Antibody Fv variants against Helicobacter trogontum adenylate kinase

Target, adenylate kinase from Helicobacter trogontum (possibly one domain of it): MIVLIGGESHTGKTLLAQRLLETYHYPYMSLDHLKMGFIKGLKNPPFSVEEDSKIAAFLWDIVLGIIETCNENEQNLILEGIYIKPKDVRILLDSYPFSPIKVFFHLFKAIYSKTL

Starting Fv, with heavy (H:) and light (L:) chains each numbered sequentially: VH: EVKLHQSGAELVNPGASVKISCKAPGYMPLFNRVEWVKQRPGHGLEWIGEIDTKNGKTNYNEKFKDKATFTADTSSNTAYMQLSSLTSDDSAVYYCAKGPFVYWGQGTTVTVSS VL: DIELTQSPSSMYASLGERVTITCKASQDIYDKLNWFQQKPGKSPKTLIYHADAGLDGVPSRFSGSGSGQDYSLIISSLEFEDMGIYYCLQWYSRPFTFGGGTKLELK

Predicted complex (target, then binder):
Amino acid sequence: MIVLIGGESHTGKTLLAQRLLETYHYPYMSLDHLKMGFIKGLKNPPFSVEEDSKIAAFLWDIVLGIIETCNENEQNLILEGIYIKPKDVRILLDSYPFSPIKVFFHLFKAIYSKTL
Amino acid sequence: EVKLHQSGAELVNPGASVKISCKAPGYMPLFNRVEWVKQRPGHGLEWIGEIDTKNGKTNYNEKFKDKATFTADTSSNTAYMQLSSLTSDDSAVYYCAKGPFVYWGQGTTVTVSS
Amino acid sequence: DIELTQSPSSMYASLGERVTITCKASQDIYDKLNWFQQKPGKSPKTLIYHADAGLDGVPSRFSGSGSGQDYSLIISSLEFEDMGIYYCLQWYSRPFTFGGGTKLELK
Repeated sequence: MIVLIGGESHTGKTLLAQRLLETYHYPYMSLDHLKMGFIKGLKNPPFSVEEDSKIAAFLWDIVLGIIETCNENEQNLILEGIYIKPKDVRILLDSYPFSPIKVFFHLFKAIYSKTL
Repeated sequence: EVKLHQSGAELVNPGASVKISCKAPGYMPLFNRVEWVKQRPGHGLEWIGEIDTKNGKTNYNEKFKDKATFTADTSSNTAYMQLSSLTSDDSAVYYCAKGPFVYWGQGTTVTVSS
Repeated sequence: DIELTQSPSSMYASLGERVTITCKASQDIYDKLNWFQQKPGKSPKTLIYHADAGLDGVPSRFSGSGSGQDYSLIISSLEFEDMGIYYCLQWYSRPFTFGGGTKLELK
């Protein structure tokens, strides 16, 4: 099962991620760590730390590849970060309706969950 | 913007078959379903059907079940639609789309000579 | 099959005018409706996804609203490049179906 945790709240998102880790015991990956992996690990990084729109677009394609690999291998994963956008997730869930993907946007308003 | 690439225009004789291709510019993880659409002046747009390029599952509009056949080549990221027993009614522009109709191909014009 | 009825079928509008195009479904489609634009000789371009979501690279003057059976595309201030035909499309239930189109012409 893949768990996507998006949102713009700094405090609520971390708490939600911790609760999900305690419940599911799934591997966890922060998109901030993935971003910094590209910046620090590559000789010519594709972006700088301030380029949030460019980062979000670049990382989303990588996230899709990670999700597909996990699904093929029947692996569980929690992915968390501000670069997970509601619009991109909506398109994904509608395009891939038979995937065990759960989505949480921790905001002060709503938690979105979709299992198909 | 992601654009799907379709094969070029076809001029064919009545009773022949044609095969149209649809290819993404690169691999699109998890976007495996390809939709096929017919556009003809005076008849609007019609959904022909769909194929999941990873598992080969198809859904056809009943209207086109005996006209269209979908196949895919996963190694080349290419979907195909074959139209059989062509008549003048099959003269149209044919589109492919992905991501429920978010990404479109440029269209393929099929002209069946009278 | 789910029928989509677009209104109007054609219209004239002036630059800077607010334009509203409607799409009525024969049943609830749960916001699974897209709006796309087609310019003469060009392929479709999706403007609005899932009733209300503007896609990247689509001008902010385009917006979508509605729910249930009643949906609208709004152009807040018409530009010259907005001329063309606008379609709604439902992807809730197979067969997927299209509106008849709305031809938008400049005055």

All structures and binding effects described here are computed, not measured, and may be mistaken.

The first variant changes H:Arg33 to Asp, H:Gly99 to Ser and L:Asp56 to Ile. It comes out behind the starting design in the prediction, so that design remains the template, the best so far. L:Asp56 forms a salt bridge with the target's Lys87, which isoleucine cannot do, while the two heavy-chain residues only graze the target. Losing the bridge may matter, but the variant has no reliable modelled placement to check.

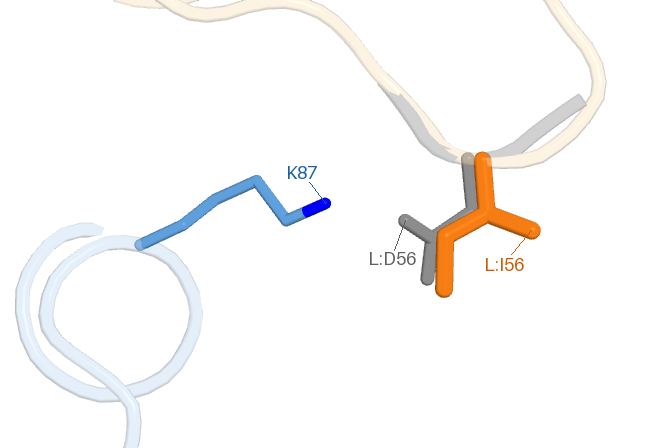
L:Asp56 to Ile near target Lys87, overlaid on the template's pose, with the old side chain gray, the new one orange and the target blue. Here and below, any dashes link polar atoms that lie close in one sampled model; some don't hold up in repeat predictions, and the text doesn't count them.

Next, H:Phe31 goes to Tyr, H:Gly99 to Ala and L:Ala53 to Asp. The predicted effect is positive. H:Tyr31 keeps the ring's packing against the target's Leu64, Ile91 and Ser95 and adds Leu92. L:Asp53 turns a glancing contact with target Arg90 into a salt bridge, and L:Gly54 gains a backbone hydrogen bond to target Lys87. H:Ala99 stays marginal. Fuller packing and charge pairing probably both help, though neither is isolated. This variant becomes the template.

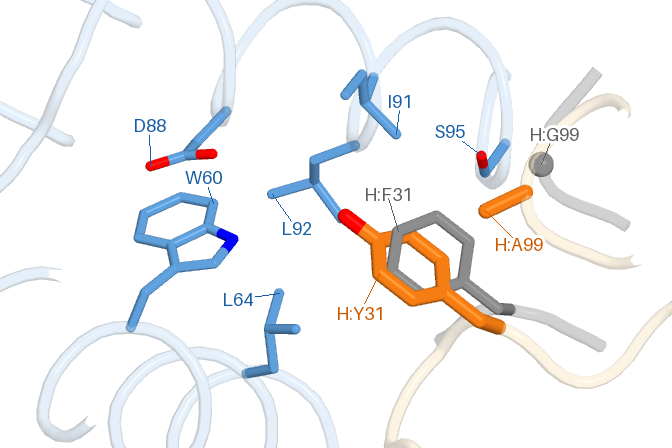
H:Phe31 to Tyr and H:Gly99 to Ala, with target Trp60, Leu64, Ile91, Leu92 and Ser95.

With H:Leu30 to Met, H:Tyr31 to Asn and L:Tyr49 to His, the design comes out far behind in the prediction. In the template, H:Leu30 and H:Tyr31 together cover the target's hydrophobic Leu64, Ile67, Ile91, Leu92 and Tyr96, while L:Tyr49 hydrogen-bonds to target Asp94. The new contacts are uncertain, but a small polar asparagine seems poorly suited to that patch.

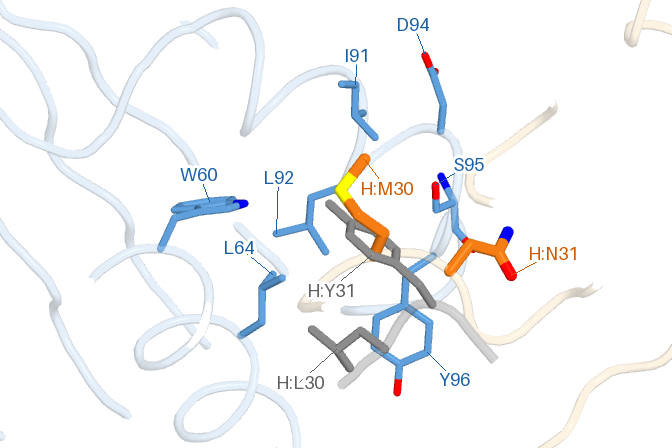
H:Leu30 to Met and H:Tyr31 to Asn, overlaid on the template's pose, with target Leu64, Ile91, Leu92 and Tyr96.

Changing H:Tyr31 to Trp, L:Asp52 to Trp and L:Gly54 to Ser has a strongly negative predicted effect. The variant gives up the charge that pairs L:Asp52 with target Arg90, and alters the glycine whose backbone bonds to target Lys87. Tryptophan may also be too bulky for the space H:Tyr31 fills. Without a dependable model of the complex, these remain inferences.

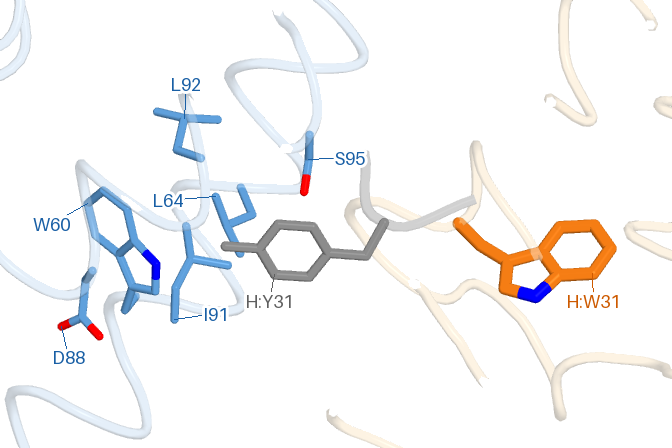
H:Tyr31 to Trp among target Trp60, Leu64, Asp88, Ile91, Leu92 and Ser95.

A variant taking H:Pro29 to Ser, H:Tyr31 to Phe and H:Lys54 to Glu comes out behind in the prediction. The template's H:Lys54 forms salt bridges with target Glu68 and Glu72, so a glutamate there would be expected to replace attraction with repulsion. The proline's packing and the tyrosine's hydroxyl go too, and how the variant sits is unresolved.

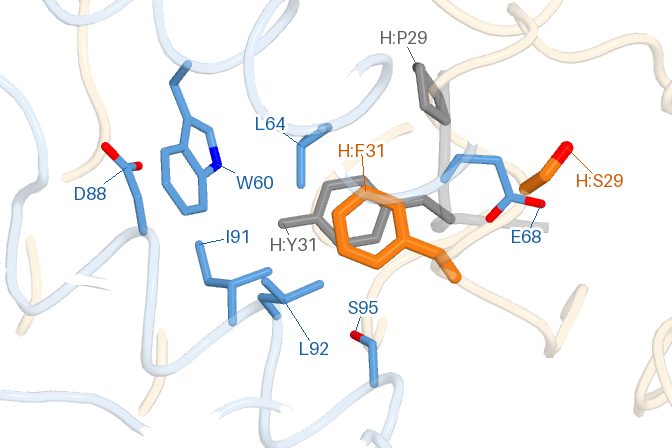
H:Tyr31 to Phe and H:Pro29 to Ser, with target Leu64, Glu68, Ile91 and Leu92.

For H:Ala99 to Ser, L:His50 to Tyr and L:Gly54 to Ser, the predicted effect is negative and large. L:His50 lies against target Arg90, where a bigger ring may not fit, and serine could disturb the backbone shape that lets L:Gly54 reach target Lys87. No trustworthy structure emerges to separate these possibilities.

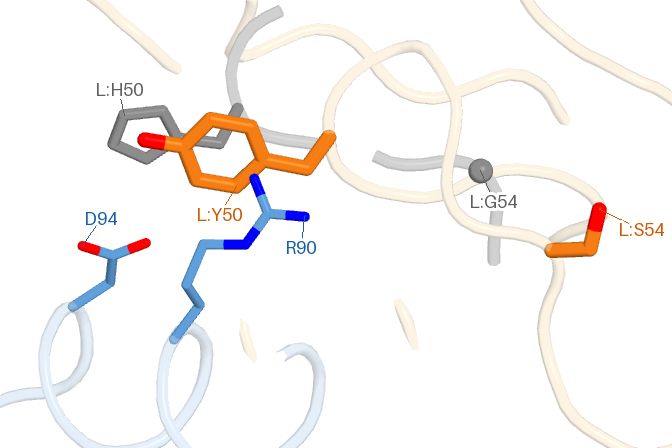
L:His50 to Tyr and L:Gly54 to Ser, with target Arg90 and Asp94.

Mutating H:Tyr27 to Asn, H:Leu30 to Val and H:Pro100 to Leu puts the design far behind in the prediction. In the template, H:Tyr27 hydrogen-bonds to target Glu68, H:Pro100 rests on target Asp94 and Ser95, and H:Leu30 reaches target Leu64, Ile67, Glu68, Leu92 and Tyr96. The shorter, beta-branched valine plausibly cannot span that surface, although the variant's own contacts cannot be assigned.

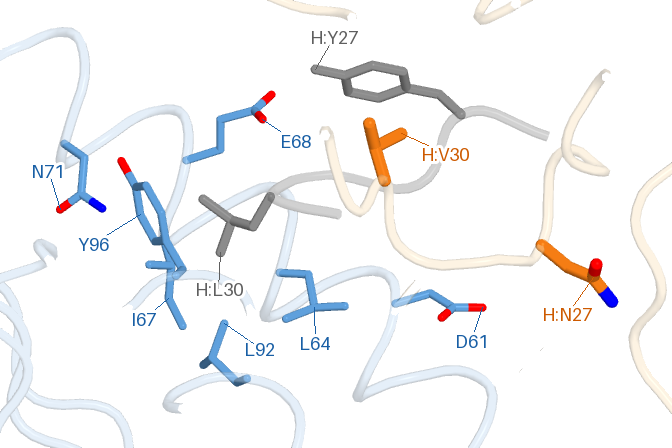
H:Leu30 to Val and H:Tyr27 to Asn, overlaid on the template's pose, with target Leu64, Ile67, Glu68, Leu92 and Tyr96.

The combination of H:Pro29 to Leu, H:Tyr31 to Phe and L:Leu55 to Pro has a sharply negative predicted effect. H:Pro29 sits against the target helix at Leu64, Gly65 and Glu68, while L:Leu55 only brushes target Lys87 and Ile91. Removing one proline and introducing another could reshape both loops, but the modelled placement is too uncertain to show it.

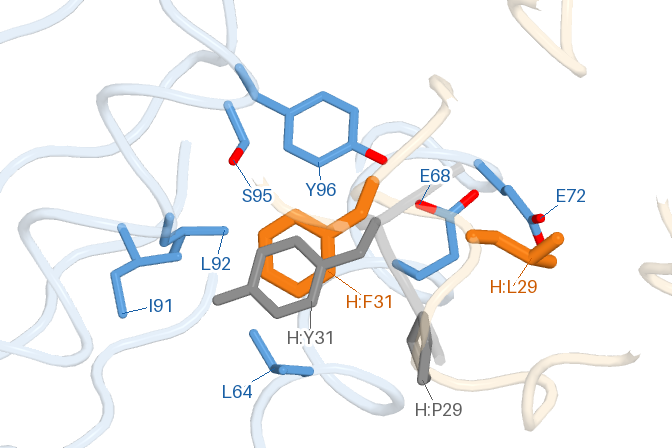
H:Tyr31 to Phe and H:Pro29 to Leu, with target Leu64, Glu68, Ile91, Leu92 and Tyr96.

When H:Pro29 goes to Ser, H:Pro100 to Leu and L:Leu55 to Met, the variant comes out ahead in the prediction and becomes the template. H:Ser29 trades the proline's packing for a hydrogen bond to target Glu68. H:Tyr27 and the H:Leu30 backbone lose their bonds to that glutamate, and the tyrosine moves onto target Asp61. The flexible L:Met55 packs against target Lys87 and Ile91, which leucine hardly reaches, while H:Leu100 keeps contact with target Asp94 but not Ser95. Both heavy-chain mutations also occur in earlier losing variants, suggesting that those losses depend on the accompanying changes.

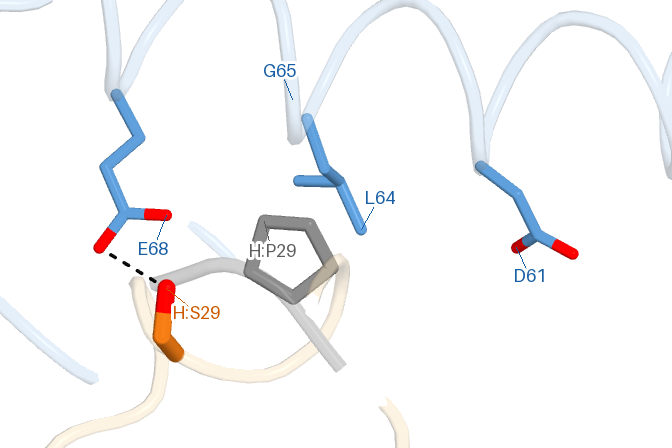
H:Pro29 to Ser beside target Asp61, Leu64, Gly65 and Glu68.

The next variant takes H:Tyr31 to Trp, H:Asn32 to Ile and L:Tyr49 to Gln, and its predicted effect is strongly negative. It replaces both tyrosines that lie against target Ile91, along with an asparagine that scarcely meets target Tyr96. Its binding geometry is unclear. Both variants carrying H:Trp31 fall far back, which fits crowding at that site without proving it.

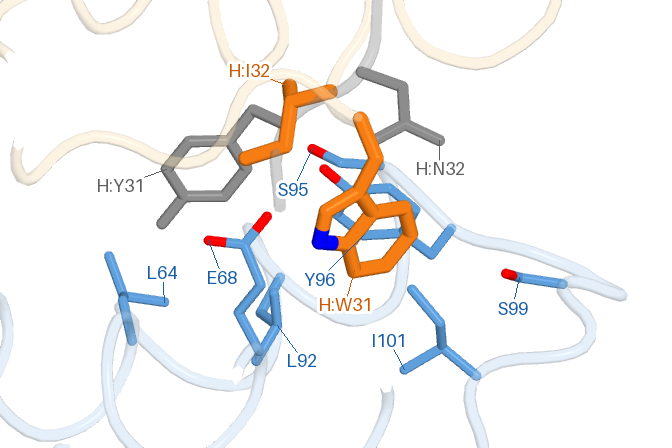
H:Tyr31 to Trp and H:Asn32 to Ile, overlaid on the template's pose, with target Leu64, Leu92, Ser95 and Tyr96.

Changing H:Asn32 to Ser, H:Leu100 to Glu and L:Tyr49 to Ser leaves the prediction about level, and the template stays. All three new side chains make only faint contact, so the leucine's packing is lost, as are the tyrosine's packing and its hydrogen bond to target Asp94. However, L:His50 gives up a hydrogen bond to target Arg90, settles against target Ile91 and bonds to Asp94 itself. The neighbor appears to cover for the missing tyrosine.

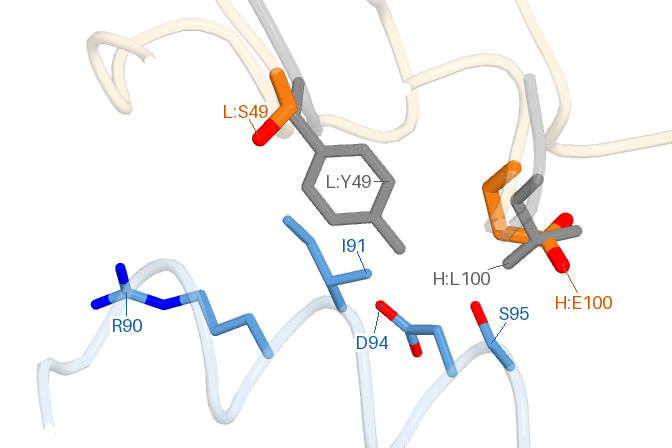
L:Tyr49 to Ser and H:Leu100 to Glu, with target Arg90, Ile91, Asp94 and Ser95.

With H:Tyr27 to Phe, H:Arg33 to Gly and L:Tyr49 to His, the predicted effect is negative. L:His49 retains the contact with target Ile91 and the bond to Asp94 but loses Arg90, and H:Gly33 lacks the arginine's light contact with target Asp94 and Ser95. Meanwhile, H:Phe27 adds packing against target Leu64, and L:Asp53 against Arg90. These mixed changes do not clearly explain the result.

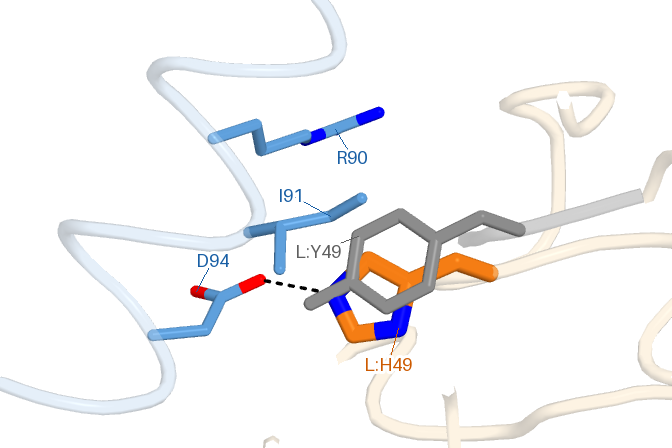
L:Tyr49 to His beside target Arg90, Ile91 and Asp94.

Taking H:Val102 to Ile, L:Asp53 to Ala and L:Met55 to Leu leaves the variant behind in the prediction. H:Ile102 meets target Ile91 just as valine does. L:Ala53, however, loses the salt bridge to target Arg90 and the packing against Lys87, and L:Leu55 only skims Ile91. The two light-chain reversions are therefore the likelier cause.

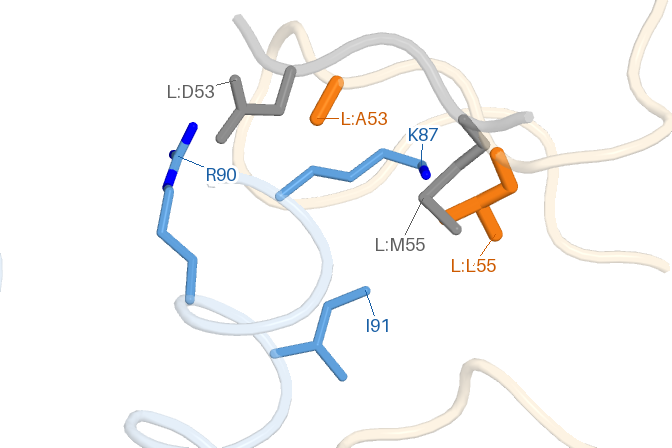
L:Met55 to Leu and L:Asp53 to Ala, with target Lys87, Arg90 and Ile91.

A variant with H:Tyr31 to Val, H:Ala99 to Val and L:Asp53 to Thr comes out far behind in the prediction. It cannot be placed on the target with confidence. Valine probably fills too little of the space held by the H:Tyr31 ring, and threonine lacks the charge that pairs L:Asp53 with target Arg90.

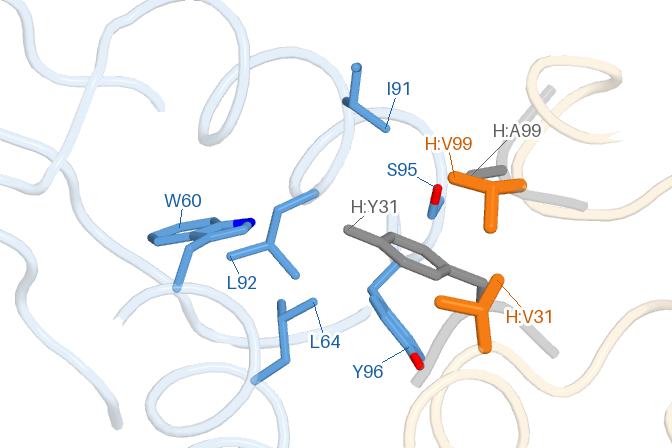
H:Tyr31 to Val and H:Ala99 to Val, with target Trp60, Leu64, Ile91, Leu92 and Ser95.

Mutating H:Asn32 to Ile, H:Thr53 to Glu and L:Tyr30 to Glu has a positive predicted effect, and all three pass into the template. H:Ile32 packs against target Tyr96, which the asparagine only grazes. The other two positions make no lasting target contact before or after. A nonpolar side chain against the aromatic ring is the most visible explanation, though the added charges could act indirectly.

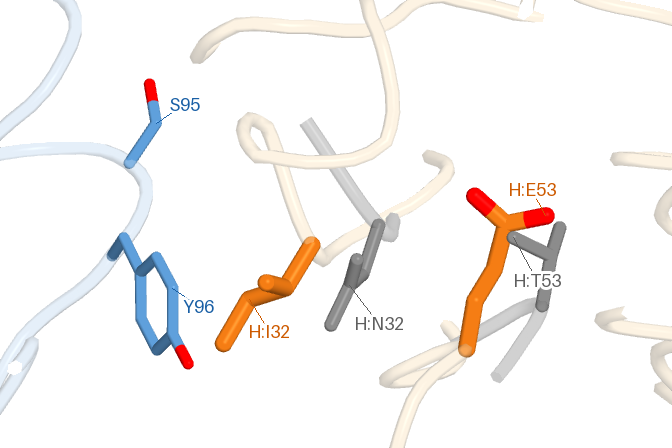
H:Asn32 to Ile and H:Thr53 to Glu, with target Ser95 and Tyr96.

For H:Lys57 to Glu, L:Ile29 to Val and L:Gly54 to Asp, the predicted effect is roughly neutral, so the template is kept. The first two positions have no stable contact with the target. L:Asp54, like the glycine, only brushes target Lys87 and forms no salt bridge despite its complementary charge.

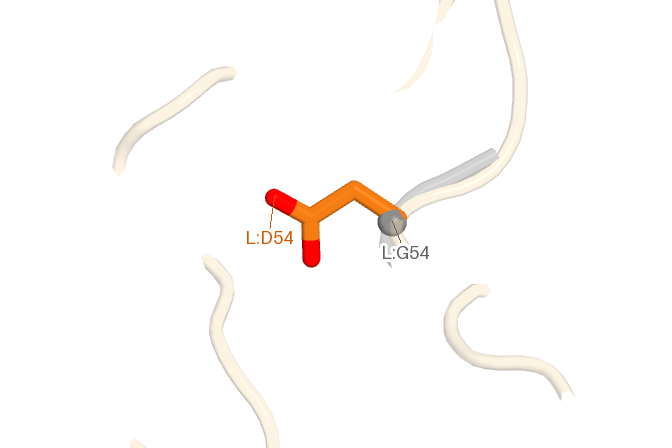
L:Gly54 to Asp, with no target residue near enough to draw.

Combining L:Ile29 to Val and L:Gly54 to Asp with L:Phe96 to Tyr comes out about even in the prediction, and the mutations are not carried forward. Neither L:Phe96 nor its replacement engages the target, L:Val29 stays out of contact, and L:Asp54 again remains at the fringe of target Lys87.

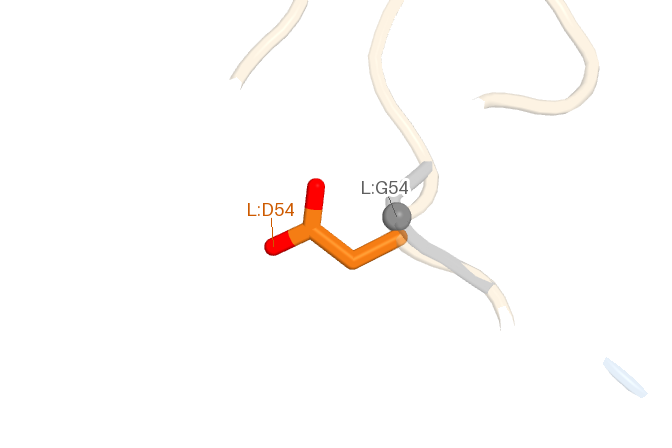
The L:Gly54 to Asp site, with no target residue within drawing range.

The best design overall carries H:Ser29, H:Tyr31, H:Ile32, H:Glu53, H:Ala99, H:Leu100, L:Asp53 and L:Met55. It comes out far ahead of the starting design in the prediction, and its interface is modelled with moderate confidence.

Its sequence: VH: EVKLHQSGAELVNPGASVKISCKAPGYMSLYIRVEWVKQRPGHGLEWIGEIDEKNGKTNYNEKFKDKATFTADTSSNTAYMQLSSLTSDDSAVYYCAKALFVYWGQGTTVTVSS VL: DIELTQSPSSMYASLGERVTITCKASQDIEDKLNWFQQKPGKSPKTLIYHADDGMDGVPSRFSGSGSGQDYSLIISSLEFEDMGIYYCLQWYSRPFTFGGGTKLELK

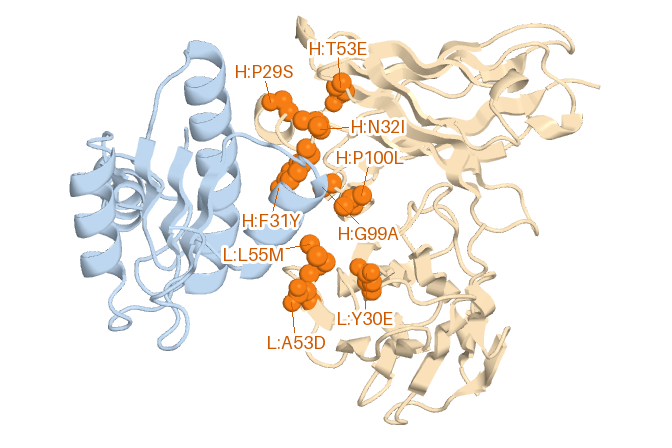
The whole final complex, with the target pale blue, the binder pale orange and side chains that differ from the start as orange spheres.

The predictions favor a binder that covers the target's hydrophobic patch of Leu64, Ile67, Ile91, Leu92 and Tyr96. H:Leu30 and H:Tyr31 form the center, with the tyrosine also hydrogen-bonding to target Trp60 in the final model. Nonpolar side chains extend the coverage, H:Ile32 on target Tyr96 and H:Val102 and L:Met55 on target Ile91.

Around that center, they favor complementary charges and hydrogen bonds. On the target's acidic side, H:Lys3 pairs with Asp61, while H:Lys54 and the hydroxyl of H:Ser29 engage Glu68. On its basic side, L:Asp53 pairs with Arg90 and L:Asp56 with Lys87, although L:Asp56 also lies near the like-charged target Asp88. Target Asp94 takes a hydrogen bond from L:Tyr49, a role that L:His50 can apparently assume.

The predictions argue against replacing H:Tyr31 with a smaller residue or tryptophan, altering H:Leu30, removing or reversing the paired charges, and introducing bulky aromatics or proline into the loop from L:His50 to L:Met55. Both variants with L:Ser54 also fall far behind, whereas aspartate there appears tolerated. Because every variant changes several residues at once, each of these preferences is an inference from combinations.